# A nanobody against a putative quinol monooxygenase from Robiginitalea

Target sequence: MKQLDATARFRIKPGQMEPFKKIAAQMIAAVQEKELGAGCLRYDWFYNEELSECLVREIYRDSAAVLQHMENVGPMLGQLLTISELSLQACGTPSEELKKASEGMAITYYHFEAGA

Starting nanobody: EVQLVESGGGLVQPGGSLRLSCAASGGTLNTFFVGWFRQAPGKEREFVAAIFGSIGITAYADSVKGRFTISADNSKNTAYLQMNSLKPEDTAVYYCAKYGSSGRFDWGQGTLVTVSS

Predicted starting complex, target first:
């Protein structure tokens, strides 16, 4: 099972930046508690307030780790989706189970070819 | 243009049970996120439970874990919320919602659940 490197892009609705950041803090805490250093190798949140956008840089050990992440942060992600729009770009080879779990999401997968 | 219609709400005594249904028309319920939110008087809408994707990964708010069970029947294009061991603090309007590649939530109109002795 291969590592997955994803960038999530949230476009935050007008006036919702502060509520968004509050929920984000809860998600970061949940990942720190249950996932970081195990299934989750990176979980960094970057903001562009002028564009009302947030990028989340995420690295997971494998597809099973991503599935555990979805279960762990699902409630908070549900709240974020009420005040923002989400799209993802993911690098790596998702398992069939992960493809099914992300079905219907605005996600683009890129497979590995070469690196340095 | 997916329409979501909730049903099954009502008045129930503490410790009782209710089963909520969410029927979808004009589109499929099987999507990235289908779930339930609730809003109590004077409070913000909060997440209750969801199913992610076609494999049925579930997530629950801590306040309902072990008491509520979310499920879906794709042949009936319907999601369900089985609510057991109900408490007065579960009193709220319950909303069905779905989210997919459109980037927008589709919401039902809500069904009222009142837990009172």
């Amino acid at each position: 099972m291969k590592q997955l490197d994803a960038t999530a892009r949230f476009r935050i609705k007008p006036g919702q930046m502060e509520p968004f950041k509050k929920i984000a803090a809860q998600m970061i805490a949940a990942v720190q508690e249950k996932e970081l250093g195990a299934g989750c190798l990176r979980y960094d949140w970057f903001y562009n307030e002028e564009l009302s956008e947030c990028l989340v840089r995420e690295i997971y050990r494998d597809s099973a780790a991503v599935l555990q992440h979805m279960e762990n942060v699902g409630p908070m992600l549900g709240q974020l989706l009420t005040i923002s729009e989400l799209s993802l770009q993911a690098c790596g080879t998702p398992s069939e189970e992960l493809k099914k779990a992300s079905e219907g999401m605005a996600i683009t997968y890129y497979h590995f070819e070469a690196g340095a | 243009e997916v329409q979501l219609v909730e049903s099954g709400g009502g008045l129930v005594q503490p410790g009782g049970s209710l089963r909520l249904s969410c029927a979808a028309s004009g589109g499929t319920l099987n999507t990235f996120f289908v779930g339930w939110f609730r809003q109590a008087p004077g409070k913000e809408r909060e997440f209750v439970a969801a199913i992610f994707g076609s494999i049925g990964i579930t997530a629950y708010a801590d306040s309902v874990k072990g008491r509520f069970t979310i499920s879906a029947d794709n042949s009936k294009n319907t999601a369900y919320l089985q609510m057991n061991s109900l408490k007065p603090e579960d009193t709220a309007v319950y909303y069905c919602a779905k989210y997919g590649s459109s980037g927008r939530f589709d919401w039902g109109q809500g069904t009222l659940v009142t837990v009172s002795s």

The site lay across target helices bearing Met70, Gly74, Gly78, Leu81, Thr82 and Ala101, the loop from Glu103 to Met105, and a strand containing Leu86. All three binder CDRs reached it, as did framework residues Phe37, Phe47 and Trp107. Numbering is sequential along each chain rather than by an antibody scheme. All structures and binding changes came from a predictive model, and none was measured at the bench.

## CDR1 and CDR3 around the target's Met70 and Leu81

The first mutant was Thr31→Glu + Phe32→Leu + Gly53→Ser. Phe32 had rested against target Met70, Ser102, Gly104 and Met105, with a backbone hydrogen bond to Glu103, which Thr31 and Gly53 only grazed. The model judged this mutant much less likely to bind. It found no reliable pose, so contacts could not explain the loss.

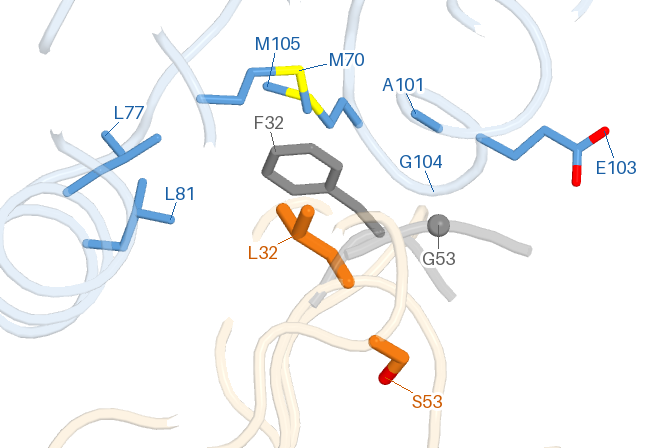
Phe32→Leu and Gly53→Ser near target Met70, Glu103 and Met105, with old side chains gray, new ones orange and target residues blue. These views use one predicted model apiece and draw its polar contacts as dashes; some don't hold up in repeat predictions, and the text doesn't count them.

Phe32→Leu + Gly53→Leu + Tyr99→Val altered two of those positions along with Tyr99, which had touched target Leu81 and hydrogen-bonded to the Leu86 backbone. The combination was computed to be strongly unfavorable. Leu32 kept target Met70 and Met105 but lost the bond to Glu103, Val99 hardly reached Leu81, and Leu53 found no lasting partner. Shrinking two aromatics probably left the interface underfilled.

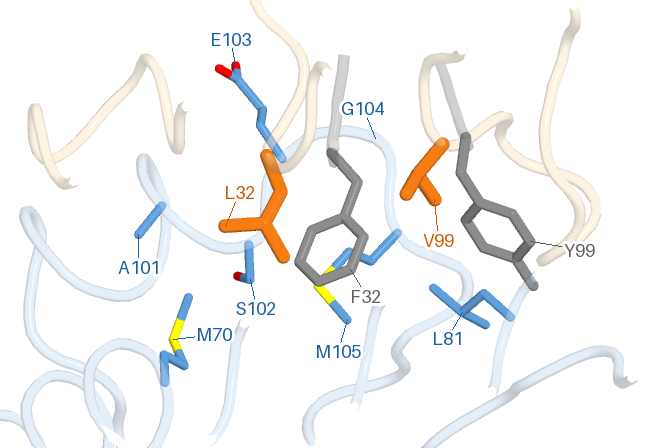
Phe32→Leu and Tyr99→Val with target Met70, Leu81 and Met105.

Tyr99→Ile + Phe105→Leu replaced two rings that lay on target Leu81, the second also on Thr82. Predicted binding was essentially unchanged, and the starting design stayed. Ile99 and Leu105 preserved those contacts, though the bond to target Leu86 disappeared. Aliphatic side chains apparently sufficed to cover this patch.

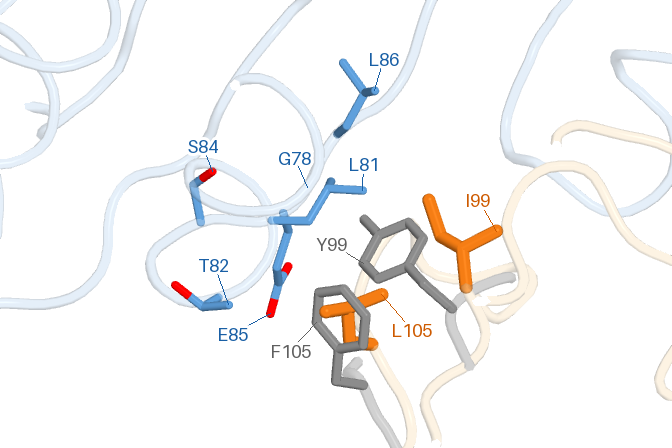
Tyr99→Ile and Phe105→Leu beside target Leu81, Thr82 and Leu86.

Phe32→Glu + Tyr99→Phe + Ser101→Asn changed the ring on target Met70, the ring on Leu81 and a serine whose backbone bonded to Gly104. By the model, binding became far less likely. Phe99 touched target Leu81, Leu86 and Met105, and Asn101 kept the backbone bond, but Glu32 reached only Gly104. A carboxylate was probably a poor replacement for a ring between two methionines.

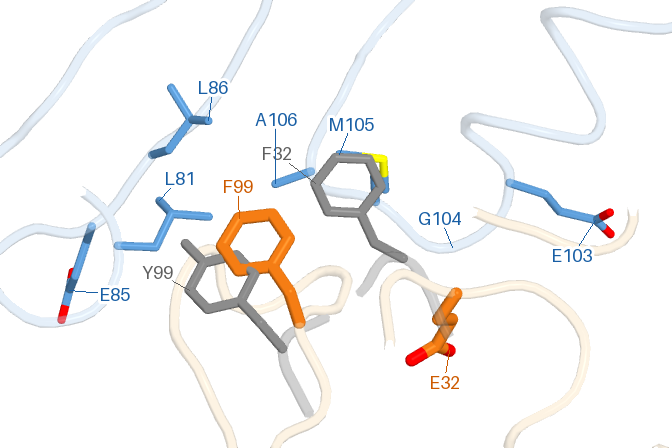
Phe32→Glu and Tyr99→Phe near target Leu81, Leu86 and Met105.

## CDR2 and the target stretch from Glu97 to Met105

In Phe32→Leu + Ser54→Arg + Gly100→Gln, the ring on target Met70 was exchanged together with Ser54, hydrogen-bonded to Lys100 and Glu103, and Gly100, which skimmed Gly104. The computed effect was severely unfavorable. No dependable complex emerged, leaving the three mutations inseparable.

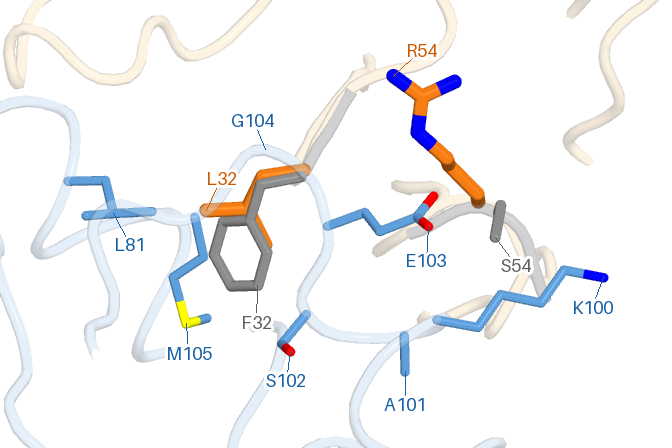
Phe32→Leu and Ser54→Arg near target Lys100, Glu103 and Met105.

Next came Phe52→Tyr + Gly53→Ser + Ser101→Ile. Phe52 had covered target Met70 and Gly74, Gly53 had sat lightly by Ala101, and Ser101 had bonded to Gly104. This mutant was less likely to bind, according to the model. Ile101 retained its bond, but Tyr52 lost target Gly74, and binder Ser54 lost its bond to Lys100. The added hydroxyls may have displaced a closely fitted CDR2.

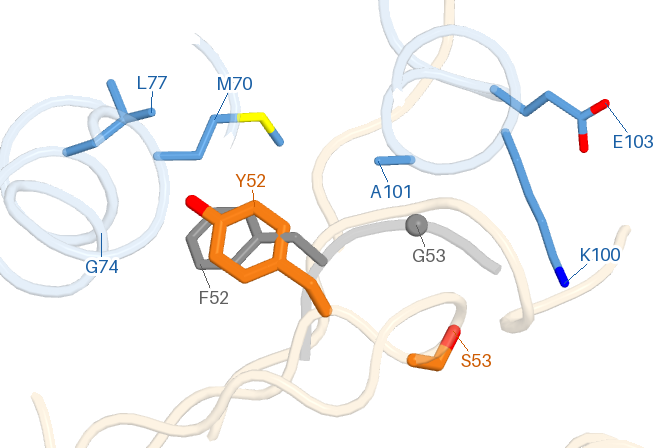
Phe52→Tyr and Gly53→Ser with target Met70, Gly74 and Lys100.

Phe32→Thr + Tyr99→Arg + Ser101→Tyr revisited the residues facing target Met70, Leu81 and Gly104, respectively. The predicted chance of binding fell steeply. The model could not place the binder with confidence; trading two rings for polar side chains on a hydrophobic surface was a plausible cause.

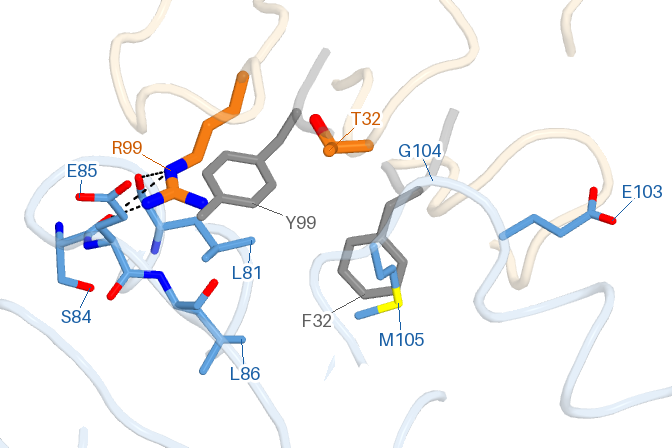
Phe32→Thr and Tyr99→Arg near target Leu81, Leu86 and Met105.

Before Phe33→Leu + Ser54→Gly + Ile55→Leu, Phe33 had lain on target Gly78, Ser54 had bonded to Lys100 and Glu103, and Ile55 had touched Glu97, Lys100 and Ala101. The set was computed to be highly unfavorable. Leu33 scarcely met the target, Gly54 lost both hydrogen bonds, and Leu55 held only target Glu97. With all three weakened, the cost was probably shared.

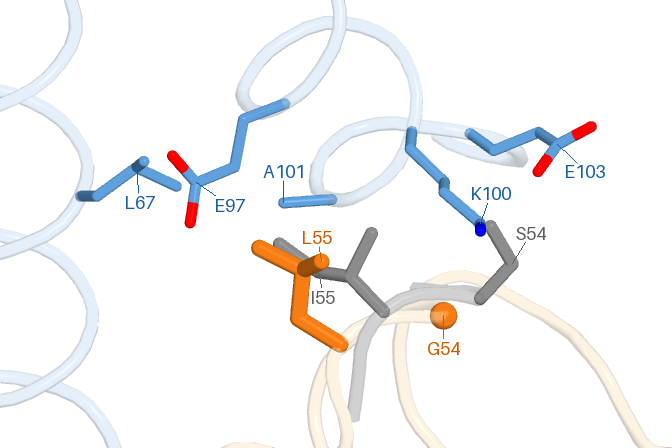
Ile55→Leu and Ser54→Gly beside target Glu97, Lys100 and Ala101.

Phe32→Tyr + Ile55→Val + Tyr99→Phe made conservative swaps at the contacts with target Met70, Lys100 and Leu81. The model rated binding less likely. Tyr32 kept most of its partners and added target Leu77, but Val55 lost Lys100, Phe99 lost the bond to Leu86, and binder Ser54 lost both its bonds. New contacts elsewhere apparently did not compensate.

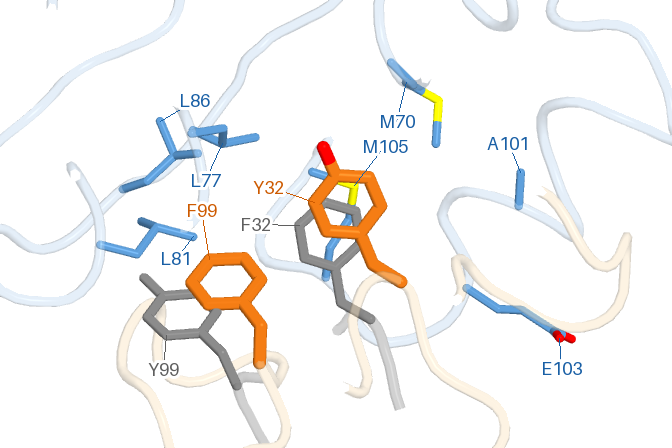
Phe32→Tyr and Tyr99→Phe among target Met70, Leu77, Leu81 and Leu86.

Leu29→Ile + Ile55→Thr + Gly103→Ser involved a residue with no lasting contact, the one on target Glu97, Lys100 and Ala101, and a glycine brushing Glu85. This mutant was computed to be favorable and became the best design so far. Ile29 stayed off the target, Thr55 kept all three partners, and Ser103 touched target Glu85 and bonded to the Leu86 backbone. Threonine may have suited its charged neighbors, and serine may have anchored CDR3, but neither was tested alone.

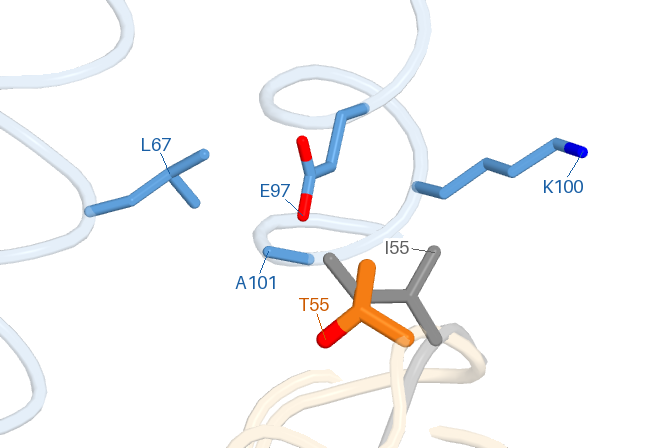
Ile55→Thr with target Glu97, Lys100 and Ala101.

Asn30→Gln + Phe32→His + Ser54→Arg was made on that new background. Asn30 and Ser54 had lain loosely by target Glu103, while Phe32 had contacted Met70, Leu77 and Met105. Binding was much less likely in the model. No trustworthy pose was available to explain it, though histidine was a more polar ring for that hydrophobic patch.

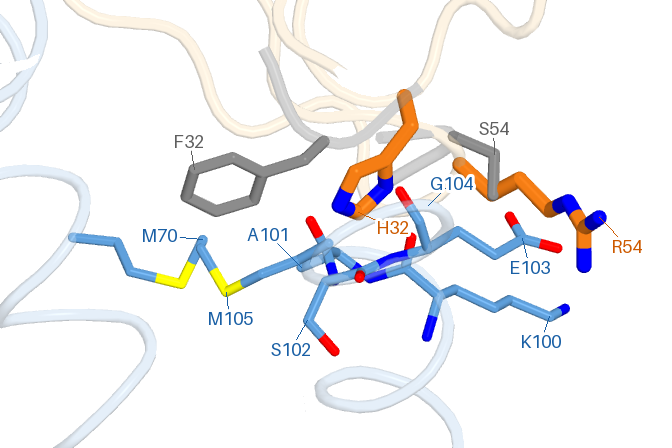
Phe32→His and Ser54→Arg laid onto the earlier design's pose, near target Met70, Lys100 and Met105.

Thr31→Ile + Ser101→Thr changed two residues by target Gly104, one grazing it and the other bonded to it through the backbone. The pair was computed to be unfavorable. Ile31 gained nothing, Thr101 kept the bond and pressed on target Gly104, and binder Ser103 lost its bond to Leu86. The branched threonine may have nudged CDR3 out of position.

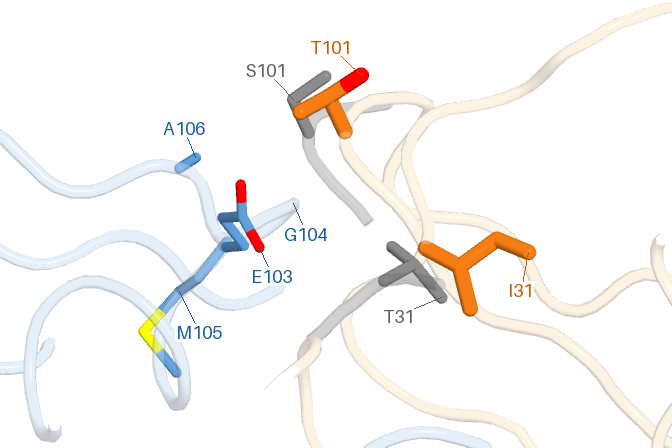
Ser101→Thr and Thr31→Ile beside target Glu103, Gly104 and Met105.

## The helical face from the target's Met70 to Thr82

Gly53→Asn + Ser54→Asp + Phe105→Thr altered two residues lightly touching target Lys100 and the ring on Leu81 and Thr82. The model made binding far less likely. Asn53 bonded to the target backbone at Lys100 and Glu103, and Thr105 at Leu81, but Asp54 made no lasting contact and binder Phe32 lost its backbone bond. The new bonds probably could not offset this disruption and the thinner cover over target Leu81.

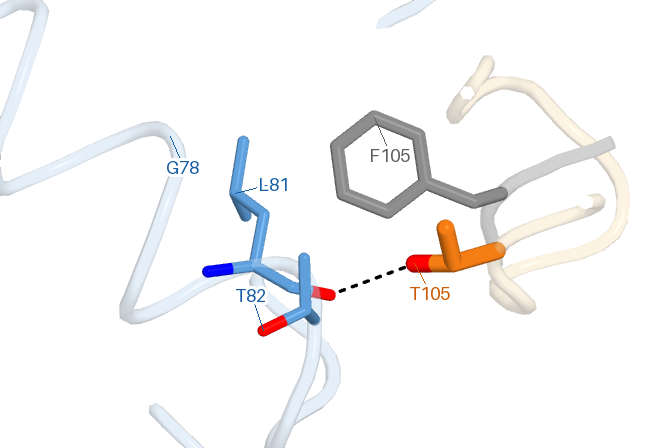
Phe105→Thr with target Gly78, Leu81 and Thr82.

Phe33→Leu + Gly100→Ser replaced the ring on target Gly78 and a glycine just reaching Gly104 and Met105. Predicted binding declined. Leu33 again barely reached the helix, and Ser100 added no firm contact. Glycine leaves a flat spot on a helix, which a broad ring probably covered better than leucine.

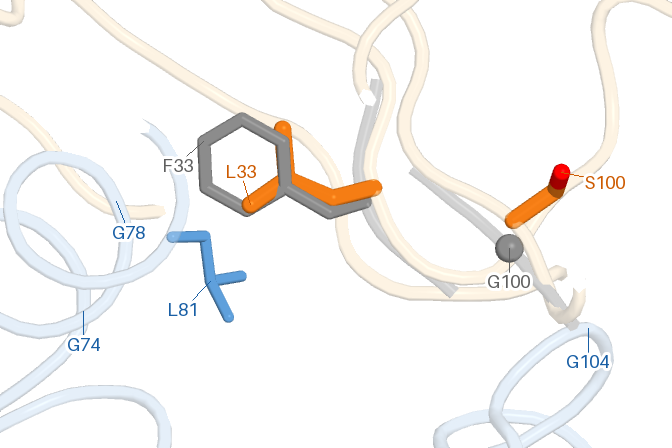
Phe33→Leu and Gly100→Ser near target Gly78, Leu81 and Gly104.

In Phe52→Ala + Thr58→Ile + Ser101→Gly, the old residues had covered target Met70 and Gly74, grazed Glu71, and bonded to Gly104, respectively. The outcome was computed to be very unfavorable. The binder shifted to another pose, with Ala52 on target Pro75, Ile58 out of contact and the bond at Gly104 gone. The Phe52 ring may have helped set the original orientation.

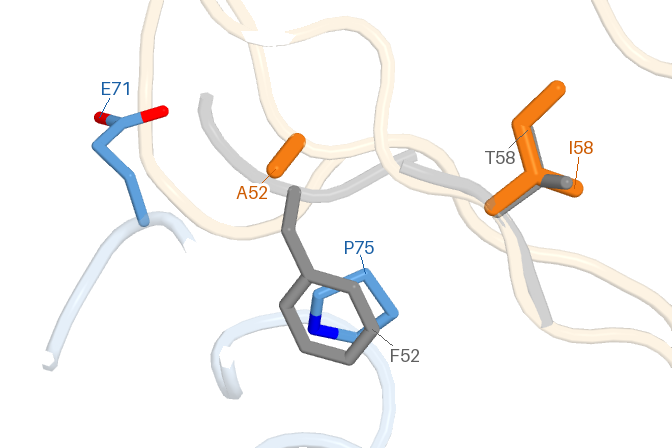
Phe52→Ala and Thr58→Ile near target Glu71 and Pro75, with the old binder laid onto the new pose.

Ile57→Leu + Ser101→Gln + Phe105→Ser changed the contacts with target Leu67, Gly104, and Leu81 and Thr82. This mutant was much less likely to bind, by the model. Leu57 moved to target Met70 and Glu71, while Gln101 and Ser105 both lost their hold. Serine, like threonine before it, was probably too small and polar at binder position 105.

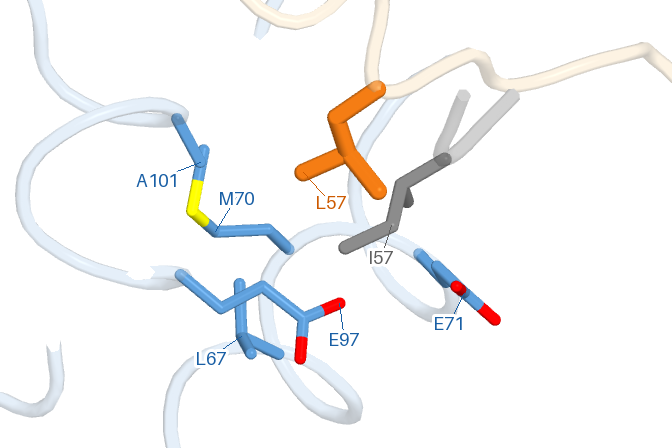
Ile57→Leu with target Leu67, Met70 and Glu71.

## The CDR3 and CDR2 edges of the interface

Arg104→Glu + Phe105→Leu reversed the charge of a residue with no stable contact and replaced the ring on target Leu81 and Thr82. The pair was computed to be favorable, and both mutations entered the best design so far. Leu105 kept its partners, and Glu104 formed a salt bridge with target Lys13, despite lying against the like-charged Glu85. Binder Ser101 and Ser103 lost their hydrogen bonds. Since Leu105 had earlier appeared in a neutral mutant, the salt bridge was the likelier source of the gain, though not isolated.

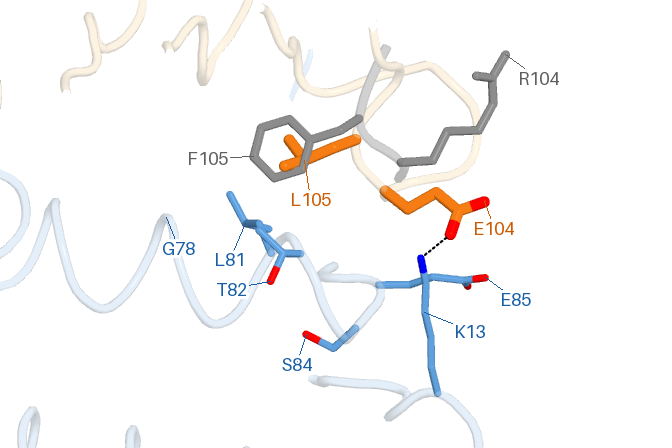
Phe105→Leu and Arg104→Glu with target Lys13, Leu81, Thr82 and Glu85.

Ser54→Asn + Gly56→Asp + Gly100→Asn followed. In the best design so far, Ser54 had bonded to target Lys100 and Glu103, and neither glycine had held a contact. The model found this mutant more likely to bind, so all three mutations were kept. Asn54 retained only the backbone bond to target Lys100, Asp56 and Asn100 stayed clear of the target, and binder Phe47 gained contact with Gly78. These contacts did not readily explain the gain; replacing glycines may have steadied the loops.

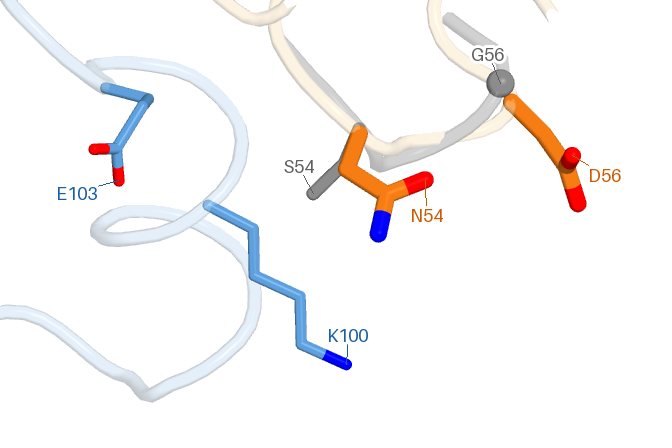
Ser54→Asn and Gly56→Asp near target Lys100 and Glu103.

Phe33→Ile + Phe52→Leu + Ser102→Gly replaced the ring on target Gly78 and Leu81, the ring on Met70 and Gly74, and a serine skimming Glu85. The computed effect was sharply unfavorable. No credible pose remained, consistent with a need for flat rings over the two helix glycines.

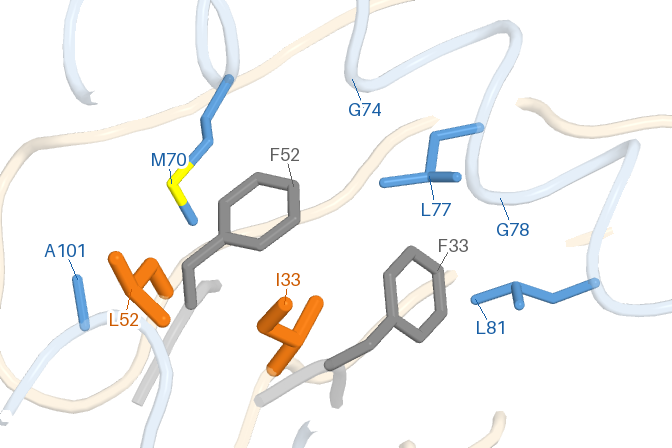
Phe52→Leu and Phe33→Ile near target Met70, Gly74, Gly78 and Leu81.

## What the target favored

The best design overall carried Leu29→Ile + Ser54→Asn + Ile55→Thr + Gly56→Asp + Gly100→Asn + Gly103→Ser + Arg104→Glu + Phe105→Leu. It had a confidently modelled interface and was predicted to be far more likely to bind than the start.

Final nanobody: EVQLVESGGGLVQPGGSLRLSCAASGGTINTFFVGWFRQAPGKEREFVAAIFGNTDITAYADSVKGRFTISADNSKNTAYLQMNSLKPEDTAVYYCAKYNSSSELDWGQGTLVTVSS

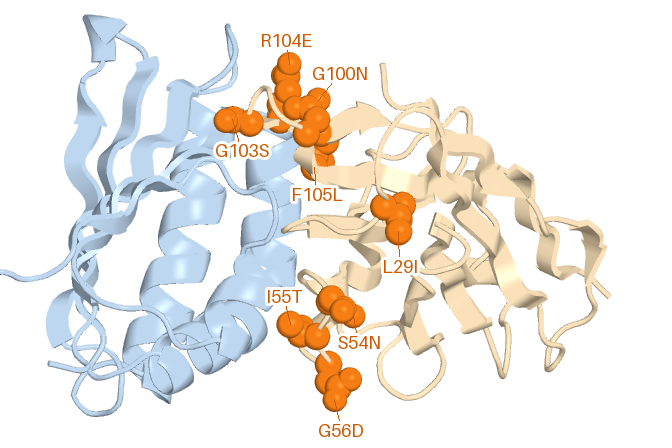
The whole final complex, with the target pale blue, the binder pale orange and side chains differing from the start as orange spheres.

The predictions favored three binder phenylalanines: Phe32 against target Met70, Leu77 and Met105, Phe33 over Gly78, and Phe52 over Met70 and Gly74. Every mutant that replaced one fared worse, although always alongside other mutations. Framework Phe37, Phe47 and Trp107 extended this cover but were never varied. Target Leu81 was best met by hydrophobic bulk, with tyrosine or isoleucine at binder position 99 and leucine or phenylalanine at 105.

Around this core, the favored designs placed Ser54 or Asn54 and Thr55 by target Lys100, Ser103 along the Leu86 backbone, and Glu104 within reach of Lys13. The predictions argued against shrinking or charging the central rings, placing small polar residues at binder position 105, or putting arginine, aspartate or glycine at 54. They also favored keeping binder Gly53 and Ser101, whose replacements appeared only in less favorable mutants.